Client: Which surface of the target does this nanobody cover?

Consultant: A mostly helical, highly charged face of a CopG-domain ribbon-helix-helix protein, with some adjoining loops. All structures and outcomes here are computed predictions, not measurements.

Client: Here is the target: MKTKSIRIPKDMMDAIELVEKEERIEESTARRKLIRIGFETYTGNLYKQGKITLREAARLLNLSQIETMNLFLDLGIKGNLDASDVLVSLDRFVTK

And the starting nanobody: EVQLVESGGGLVQAGGSLRLSCVASGINLEFEAIAWYRQPPGNERDWVATIYRDRIYYADSVKGRFTVSRDNAKNTLYLQMNSLEPEDTATYYCWDRWLGIWGQGTLVTVSS

Predicted structure:
């Protein structure tokens, strides 16, 4: 694991500090968490745009396809365009 | 440092119940996306359930038998396991999705 130094604009540092204060966590924890949330949003947008499949998104996020679908539903990304992928990938539709 | 510690595992007969705990430090579970996973002996880890805010998702294999809850004051996540079957035998882990952090696991053995 390598540490990288980057310059972060003040408004982004202020956002990181907001998360630190509101959630009562260390700065490094807040930064790591925000990067992951950003990656989840970015990946979800690629999926919404049709640039990647649900399976590819799951691999990028290191989640199961069901977990990935649940994440995208929480982000409001699910559309009717992917209903067939949702049904095939979700055990809950198969089992009841 | 962020840490997740599971407890409550043990030996239980089929049909029985068991409640697992996941205590967090360095992070507040109130704000996290936390999952329960399990790893049966000799197999890969399987997703069990996820809690994020007011939403809880379950794997079909445990739906109706397992219940997730969170006690924010104790910074503890619970997994209530009812109607246990031998197939539920596994080491159970809690996992923080955003930080990629696993607990050490707690072993559950369901005997027939």
């Amino acid at each position: 694991m390598k540490t990288k130094s980057i310059r972060i604009p003040k408004d982004m540092m202020d956002a990181i500090e907001l998360v630190e204060k509101e959630e009562r966590i260390e700065e490094s924890t807040a930064r790591r968490k925000l990067i992951r949330i950003g990656f989840e949003t970015y990946t979800g947008n690629l999926y919404k745009q049709g640039k990647i499949t649900l399976r590819e998104a799951a691999r990028l996020l290191n989640l199961s396809q069901i977990e990935t679908m649940n994440l995208f539903l929480d982000l409001g990304i699910k559309g009717n365009l992917d209903a067939s992928d949702v049904l095939v990938s979700l055990d809950r539709f198969v089992t009841k | 440092e962020v840490q997740l510690v599971e407890s409550g595992g043990g030996l239980v007969q089929a049909g029985g119940s068991l409640r697992l705990s996941c205590v967090a430090s360095g992070i507040n579970l109130e704000f996290e996306a936390i999952a329960w996973y399990r790893q049966p002996p000799g197999n890969e880890r399987d997703w069990v359930a996820t809690i994020y805010r007011d939403r809880i998702y379950y794997a079909d294999s445990v739906k109706g038998r397992f219940t997730v809850s969170r006690d924010n004051a104790k910074n503890t996540l619970y997994l209530q396991m009812n109607s246990l079957e031998p197939e539920d035998t596994a080491t159970y882990y809690c996992w923080d999705r955003w930080l990629g952090i696993w607990g050490q696991g707690t072993l559950v053995t369901v005997s027939s």

Numbering is sequential along each chain, and mutations are in the binder. Is Arg55Thr, in CDR2, likely to gain or lose affinity?

Consultant: Likely neither; predicted affinity holds. Threonine gives up a salt bridge to target Asp74, while binder Leu99 gains packing against target Arg32. The bridge appears dispensable. The starting design remains the reference, meaning our best so far.

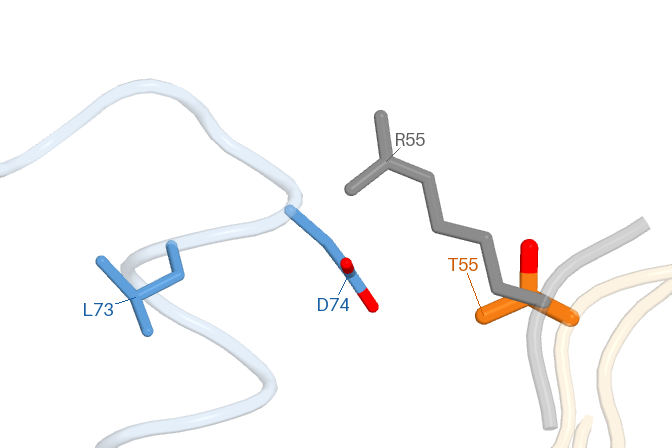
Arg55Thr, with the old side chain gray, the new one orange, and target Leu73 and Asp74 blue. Here and below, any dashes link polar atoms that lie close in one sampled model; the text goes by what most predictions agree on, which may be fewer bonds.

Client: Is Glu32Asp, in CDR1, deleterious to binding?

Consultant: Yes, severely so in the prediction. Glutamate lies against target Lys33 and forms a salt bridge with it. Aspartate has no stable contact, and the binder sits differently. The charge is unchanged, so the shorter reach is probably responsible.

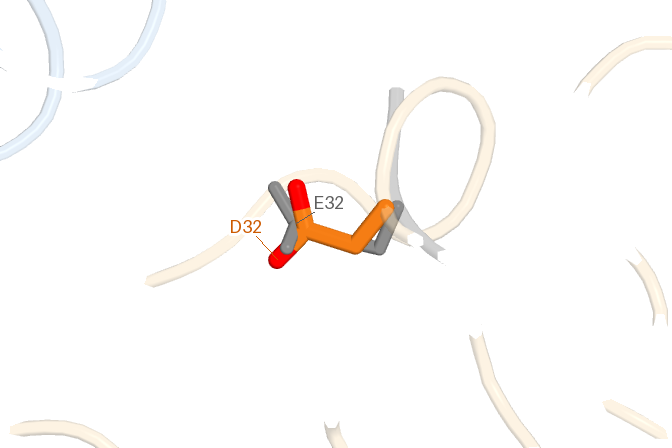
Glu32Asp, with the old binder superimposed on the new pose.

Client: Is Tyr57Asp, in CDR2, an upgrade over the reference?

Consultant: No, a predicted downgrade. Tyrosine rests against target Asn70 and Asp74 and hydrogen-bonds to the latter. Aspartate touches and hydrogen-bonds to Asn70 alone, plausibly because Asp74 repels another negative charge.

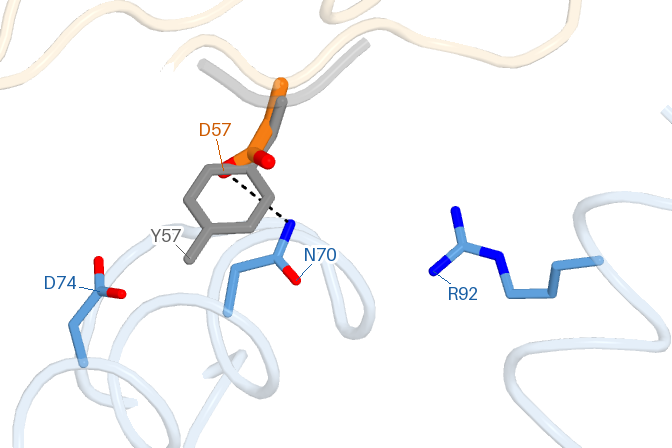
Tyr57Asp beside target Asn70, Asp74 and Arg92.

Client: Does Tyr57Leu retain, exceed or fall short of the reference's binding?

Consultant: It is predicted to fall short. Leucine keeps target Asn70 but loses Asp74, having no side-chain hydrogen-bond donor. Gains elsewhere, including hydrogen bonds from binder Thr50 and Arg55 to target Glu67 and Asn70 respectively, apparently don't compensate.

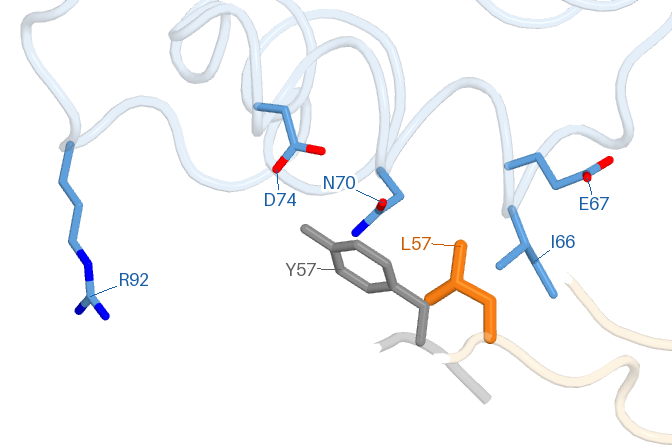
Tyr57Leu among target Ile66, Glu67, Asn70 and Asp74.

Client: Can I order Tyr57His without worrying about losing binding?

Consultant: Yes, binding is expected to improve. Histidine's smaller, polar ring preserves the packing against target Asn70 and Asp74 and the hydrogen bond to Asp74. Binder Arg55 adds a hydrogen bond to that aspartate's backbone, though the contacts alone don't settle why histidine is favored. This candidate becomes the reference.

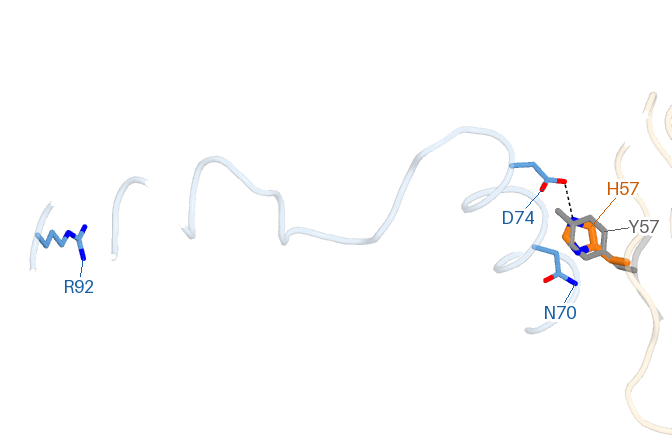
Tyr57His beside target Asn70, Asp74 and Arg92.

Client: From there, is His57Arg likely to gain or lose affinity?

Consultant: It is predicted to lose affinity. Arginine still meets target Asn70 and forms a salt bridge with Asp74, but no longer nestles against that aspartate. Binder Arg55's new bond also goes. Ring shape seems to matter more than opposite charge.

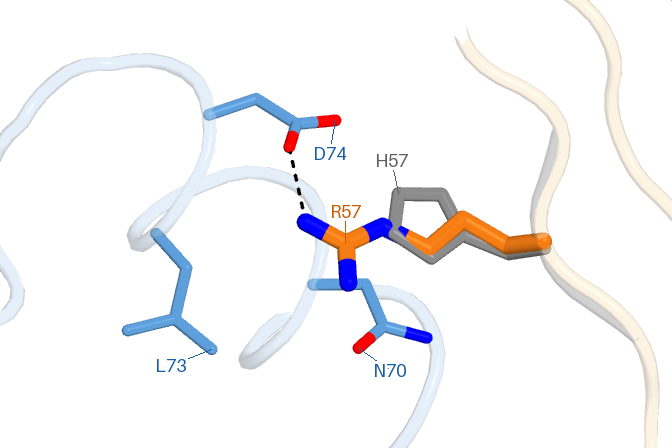
His57Arg near target Asn70, Leu73 and Asp74, with the old binder overlaid on the new pose.

Client: Is His57Lys deleterious?

Consultant: Yes, the predicted loss is large. Lysine only grazes target Asn70, dropping histidine's contacts with Asp74, and binder Arg55 loses its bond to the target backbone. A flexible amine seems a poor substitute for the ring.

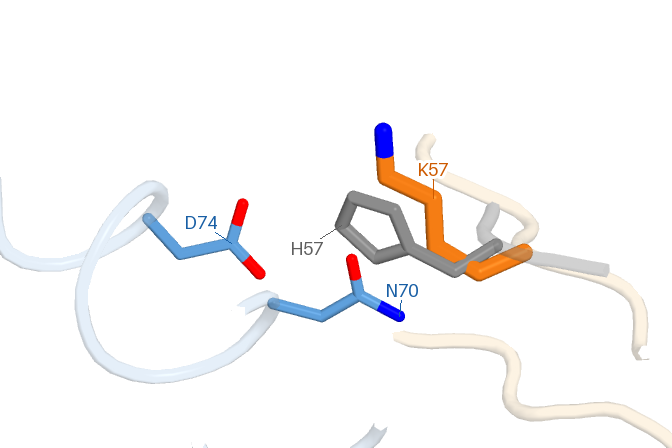
His57Lys with target Asn70 and Asp74.

Client: Is Trp98Ser, in CDR3, an upgrade?

Consultant: No, a major computed downgrade. Tryptophan spans target Lys33, Arg36 and Ile37 and hydrogen-bonds to Glu40; serine reaches only Lys33. Binder Asn28, Phe31 and Arg55 lose hydrogen bonds too, suggesting that a ring here helps seat the wider interface.

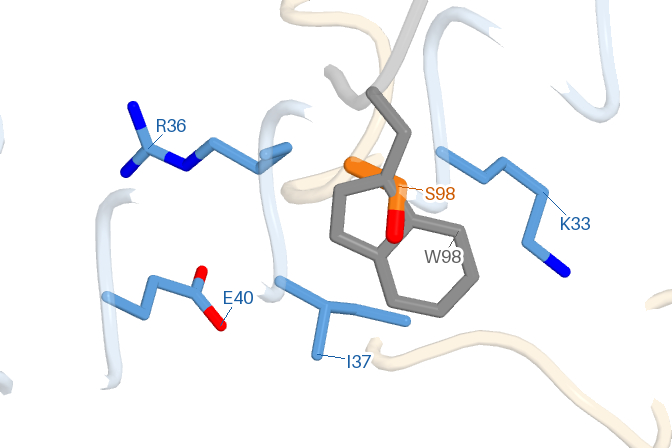
Trp98Ser facing target Lys33, Arg36, Ile37 and Glu40.

Client: With His57 in place, does Arg55Thr match, beat or trail the reference?

Consultant: It matches it in predicted binding. Arginine offers target Asp74 packing, a salt bridge and a hydrogen bond to its backbone, whereas threonine hardly reaches it. Those contacts seem worth little, perhaps because pairing charges costs them their contact with water.

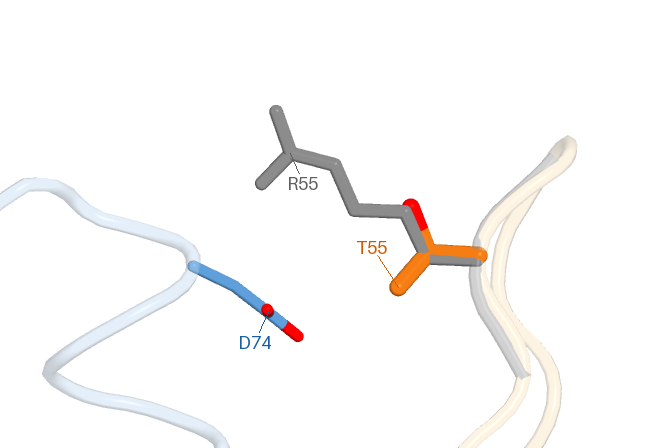
Arg55Thr near target Asp74, with the old binder overlaid on the new pose.

Client: Can I order Leu99Asp, in CDR3, without risking binding?

Consultant: No, predicted binding drops sharply. Leucine sits against target Thr29 and Lys33, with a backbone hydrogen bond to Arg32. This candidate cannot be placed reliably, so its contacts are unknown. Putting charge where a hydrocarbon fits is a plausible cause.

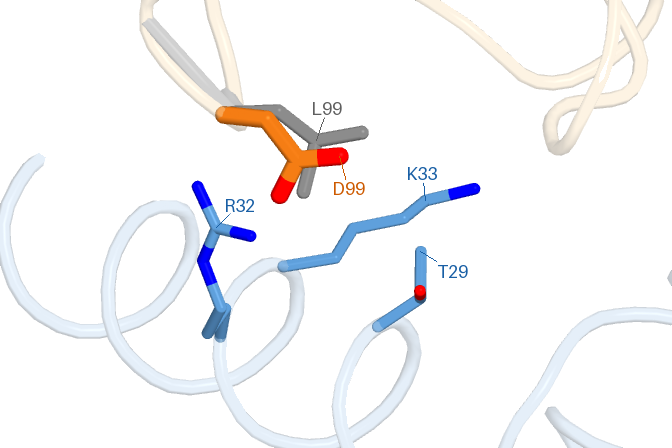
Leu99Asp overlaid on the earlier pose, with target Thr29, Arg32 and Lys33.

Client: Would Leu99Ile gain or lose affinity?

Consultant: Likely neither; modelled affinity holds. Isoleucine reproduces leucine's contacts with target Thr29, Arg32 and Lys33, although binder Arg55 loses its bond to the target backbone. Hydrophobic character appears to matter more than branching. The reference keeps leucine.

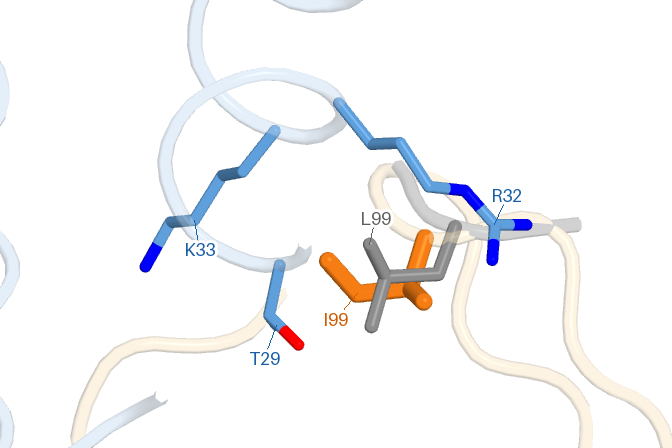
Leu99Ile with target Thr29, Arg32 and Lys33.

Client: Is Ile27Val, in CDR1, deleterious?

Consultant: No, it is predicted to be neutral. Isoleucine brushes target Ile25 and Thr29, valine only Ile25, and binder Arg55 again loses its bond to the backbone. Such light contact probably contributes little. The mutation isn't kept.

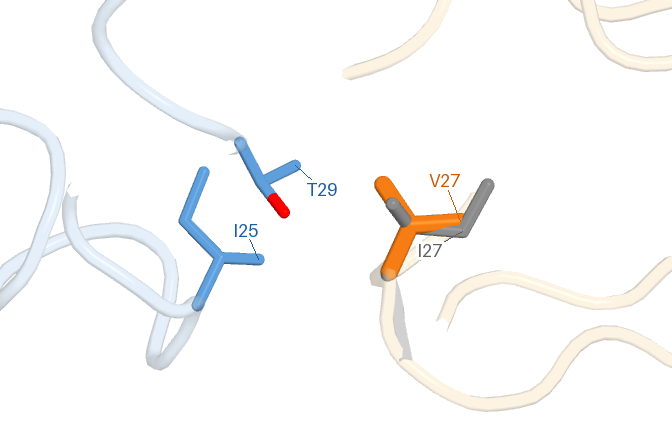
Ile27Val near target Ile25 and Thr29.

Client: Is Trp98Tyr an upgrade over the reference?

Consultant: Yes, a predicted upgrade. Tyrosine preserves the packing against target Lys33, Arg36 and Ile37, and lies against Glu40 where tryptophan makes a hydrogen bond. Long charged side chains have hydrocarbon stems that suit an aromatic face, and the smaller ring may fit them better. This candidate, carrying His57 and Tyr98, becomes the reference.

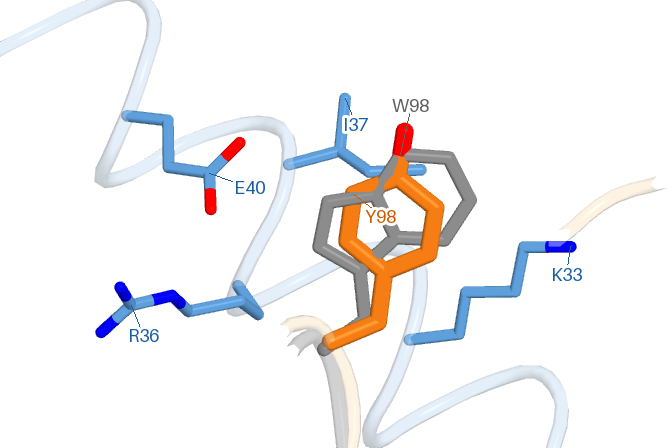
Trp98Tyr facing target Lys33, Arg36, Ile37 and Glu40.

Client: Does Asn28Arg, in CDR1, retain, exceed or fall short of that binding?

Consultant: It is predicted to retain it. Asparagine's hydrogen bond to the backbone of target Glu23 disappears, and arginine approaches the similarly charged target Arg24. Both look unfavorable, so the contacts don't explain the tolerance. Asparagine stays.

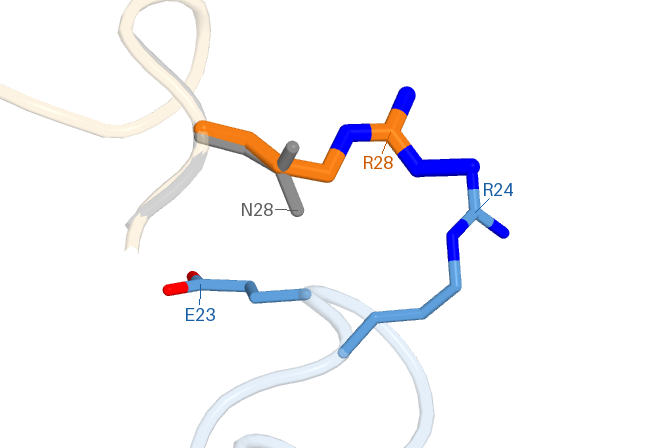
Asn28Arg beside target Glu23 and Arg24.

Client: Can I order Ile27Tyr without losing binding?

Consultant: No, a steep drop is expected. Tyrosine turns a glancing contact with target Ile25 into firm packing, but binder Tyr98 loses its packing against target Arg36 and Glu40. Since valine is tolerated, the added bulk may be levering CDR3 out of place.

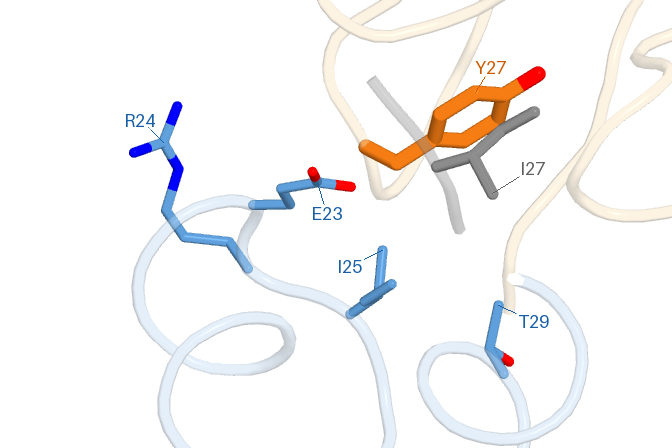
Ile27Tyr among target Glu23, Arg24, Ile25 and Thr29.

Client: Is Arg97Phe, in CDR3, likely to gain or lose affinity?

Consultant: It is predicted to lose a great deal. Arginine lies against target Glu40 and Leu63, forms a salt bridge with Glu40, and makes a backbone hydrogen bond to Arg36 despite their like charges. With phenylalanine, no dependable binding arrangement emerges. The lost charge pair is a plausible reason, though shape changes too.

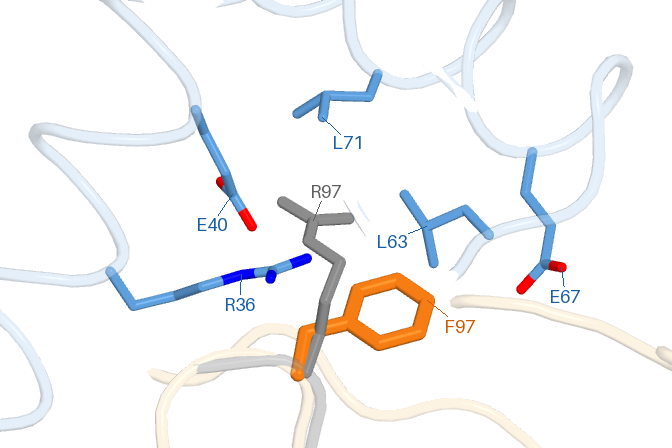
Arg97Phe overlaid on the earlier pose, with target Arg36, Glu40 and Leu63.

Client: Is Gly100Gln, also in CDR3, deleterious?

Consultant: No, its computed effect is neutral. Glycine has no lasting target contact, while glutamine hydrogen-bonds to target Asn62. Immobilizing a flexible side chain may cancel that gain. Glycine stays.

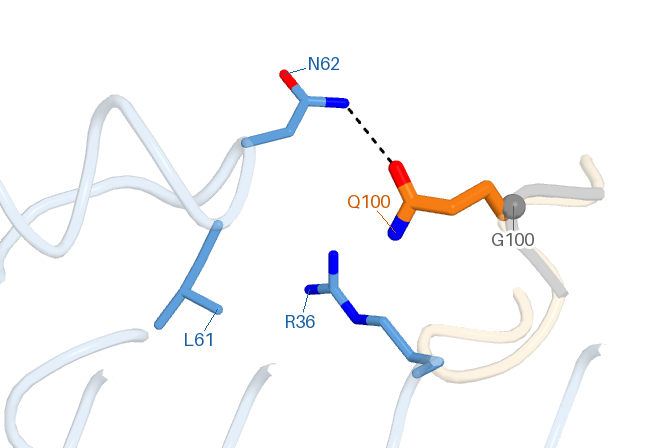
Gly100Gln near target Arg36, Leu61 and Asn62.

Client: Is Glu32Val an upgrade?

Consultant: No, a predicted downgrade. Valine removes a like-charge encounter with target Glu23, but forfeits the salt bridge to Lys33 and scarcely meets that residue. Binder Tyr52 gains packing with target Asp74, while binder Tyr98 loses it with target Glu40. Alongside the aspartate result, this suggests that both charge and length matter.

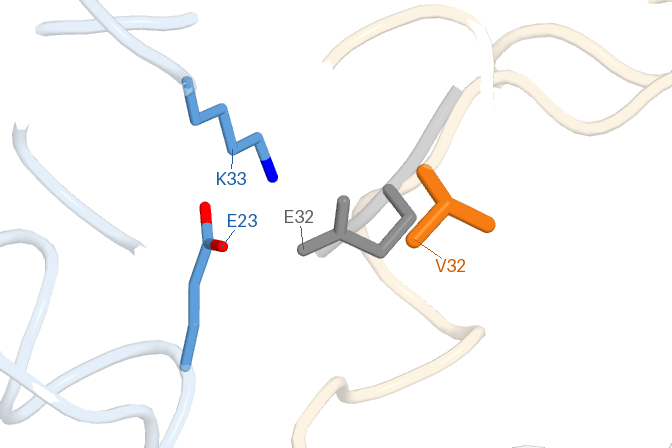
Glu32Val with target Glu23 and Lys33.

Client: Which design is best overall?

Consultant: The one carrying Tyr57His and Trp98Tyr, predicted to bind far better than the start: EVQLVESGGGLVQAGGSLRLSCVASGINLEFEAIAWYRQPPGNERDWVATIYRDRIHYADSVKGRFTVSRDNAKNTLYLQMNSLEPEDTATYYCWDRYLGIWGQGTLVTVSS

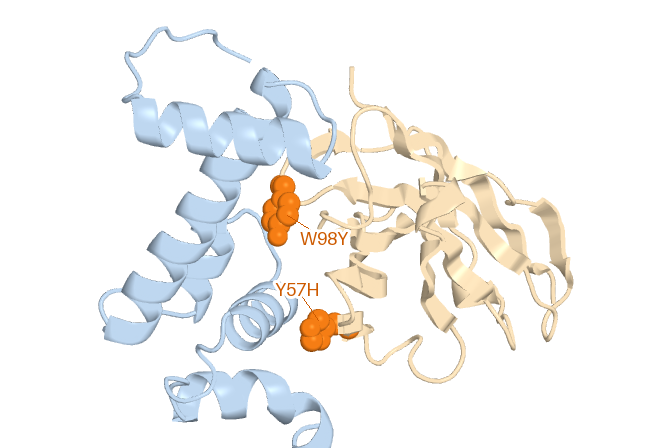
The final complex, with the target pale blue, the binder pale orange, and binder His57 and Tyr98 as orange spheres.

Client: So what does this target want from a binder?

Consultant: In CDR3, the predictions favor Arg97 paired with target Glu40, an aromatic ring at 98, preferably tyrosine, across target Lys33, Arg36 and Ile37, and leucine or isoleucine at 99. In CDR1 they favor Glu32, long enough to reach target Lys33. In CDR2 they favor a hydrogen-bonding ring at 57, preferably histidine, against target Asn70 and Asp74. Binder Phe31, Tyr37, Trp47 and Trp95 also make contact, but their importance is untested.

Binder positions 28, 55 and 100 tolerate the substitutions tried, so a polar contact gained or lost need not change predicted binding. The predictions argue against a bulky ring at 27, a shorter side chain at 32, a charged or aliphatic one at 57, phenylalanine at 97, a small residue at 98 and negative charge at 99.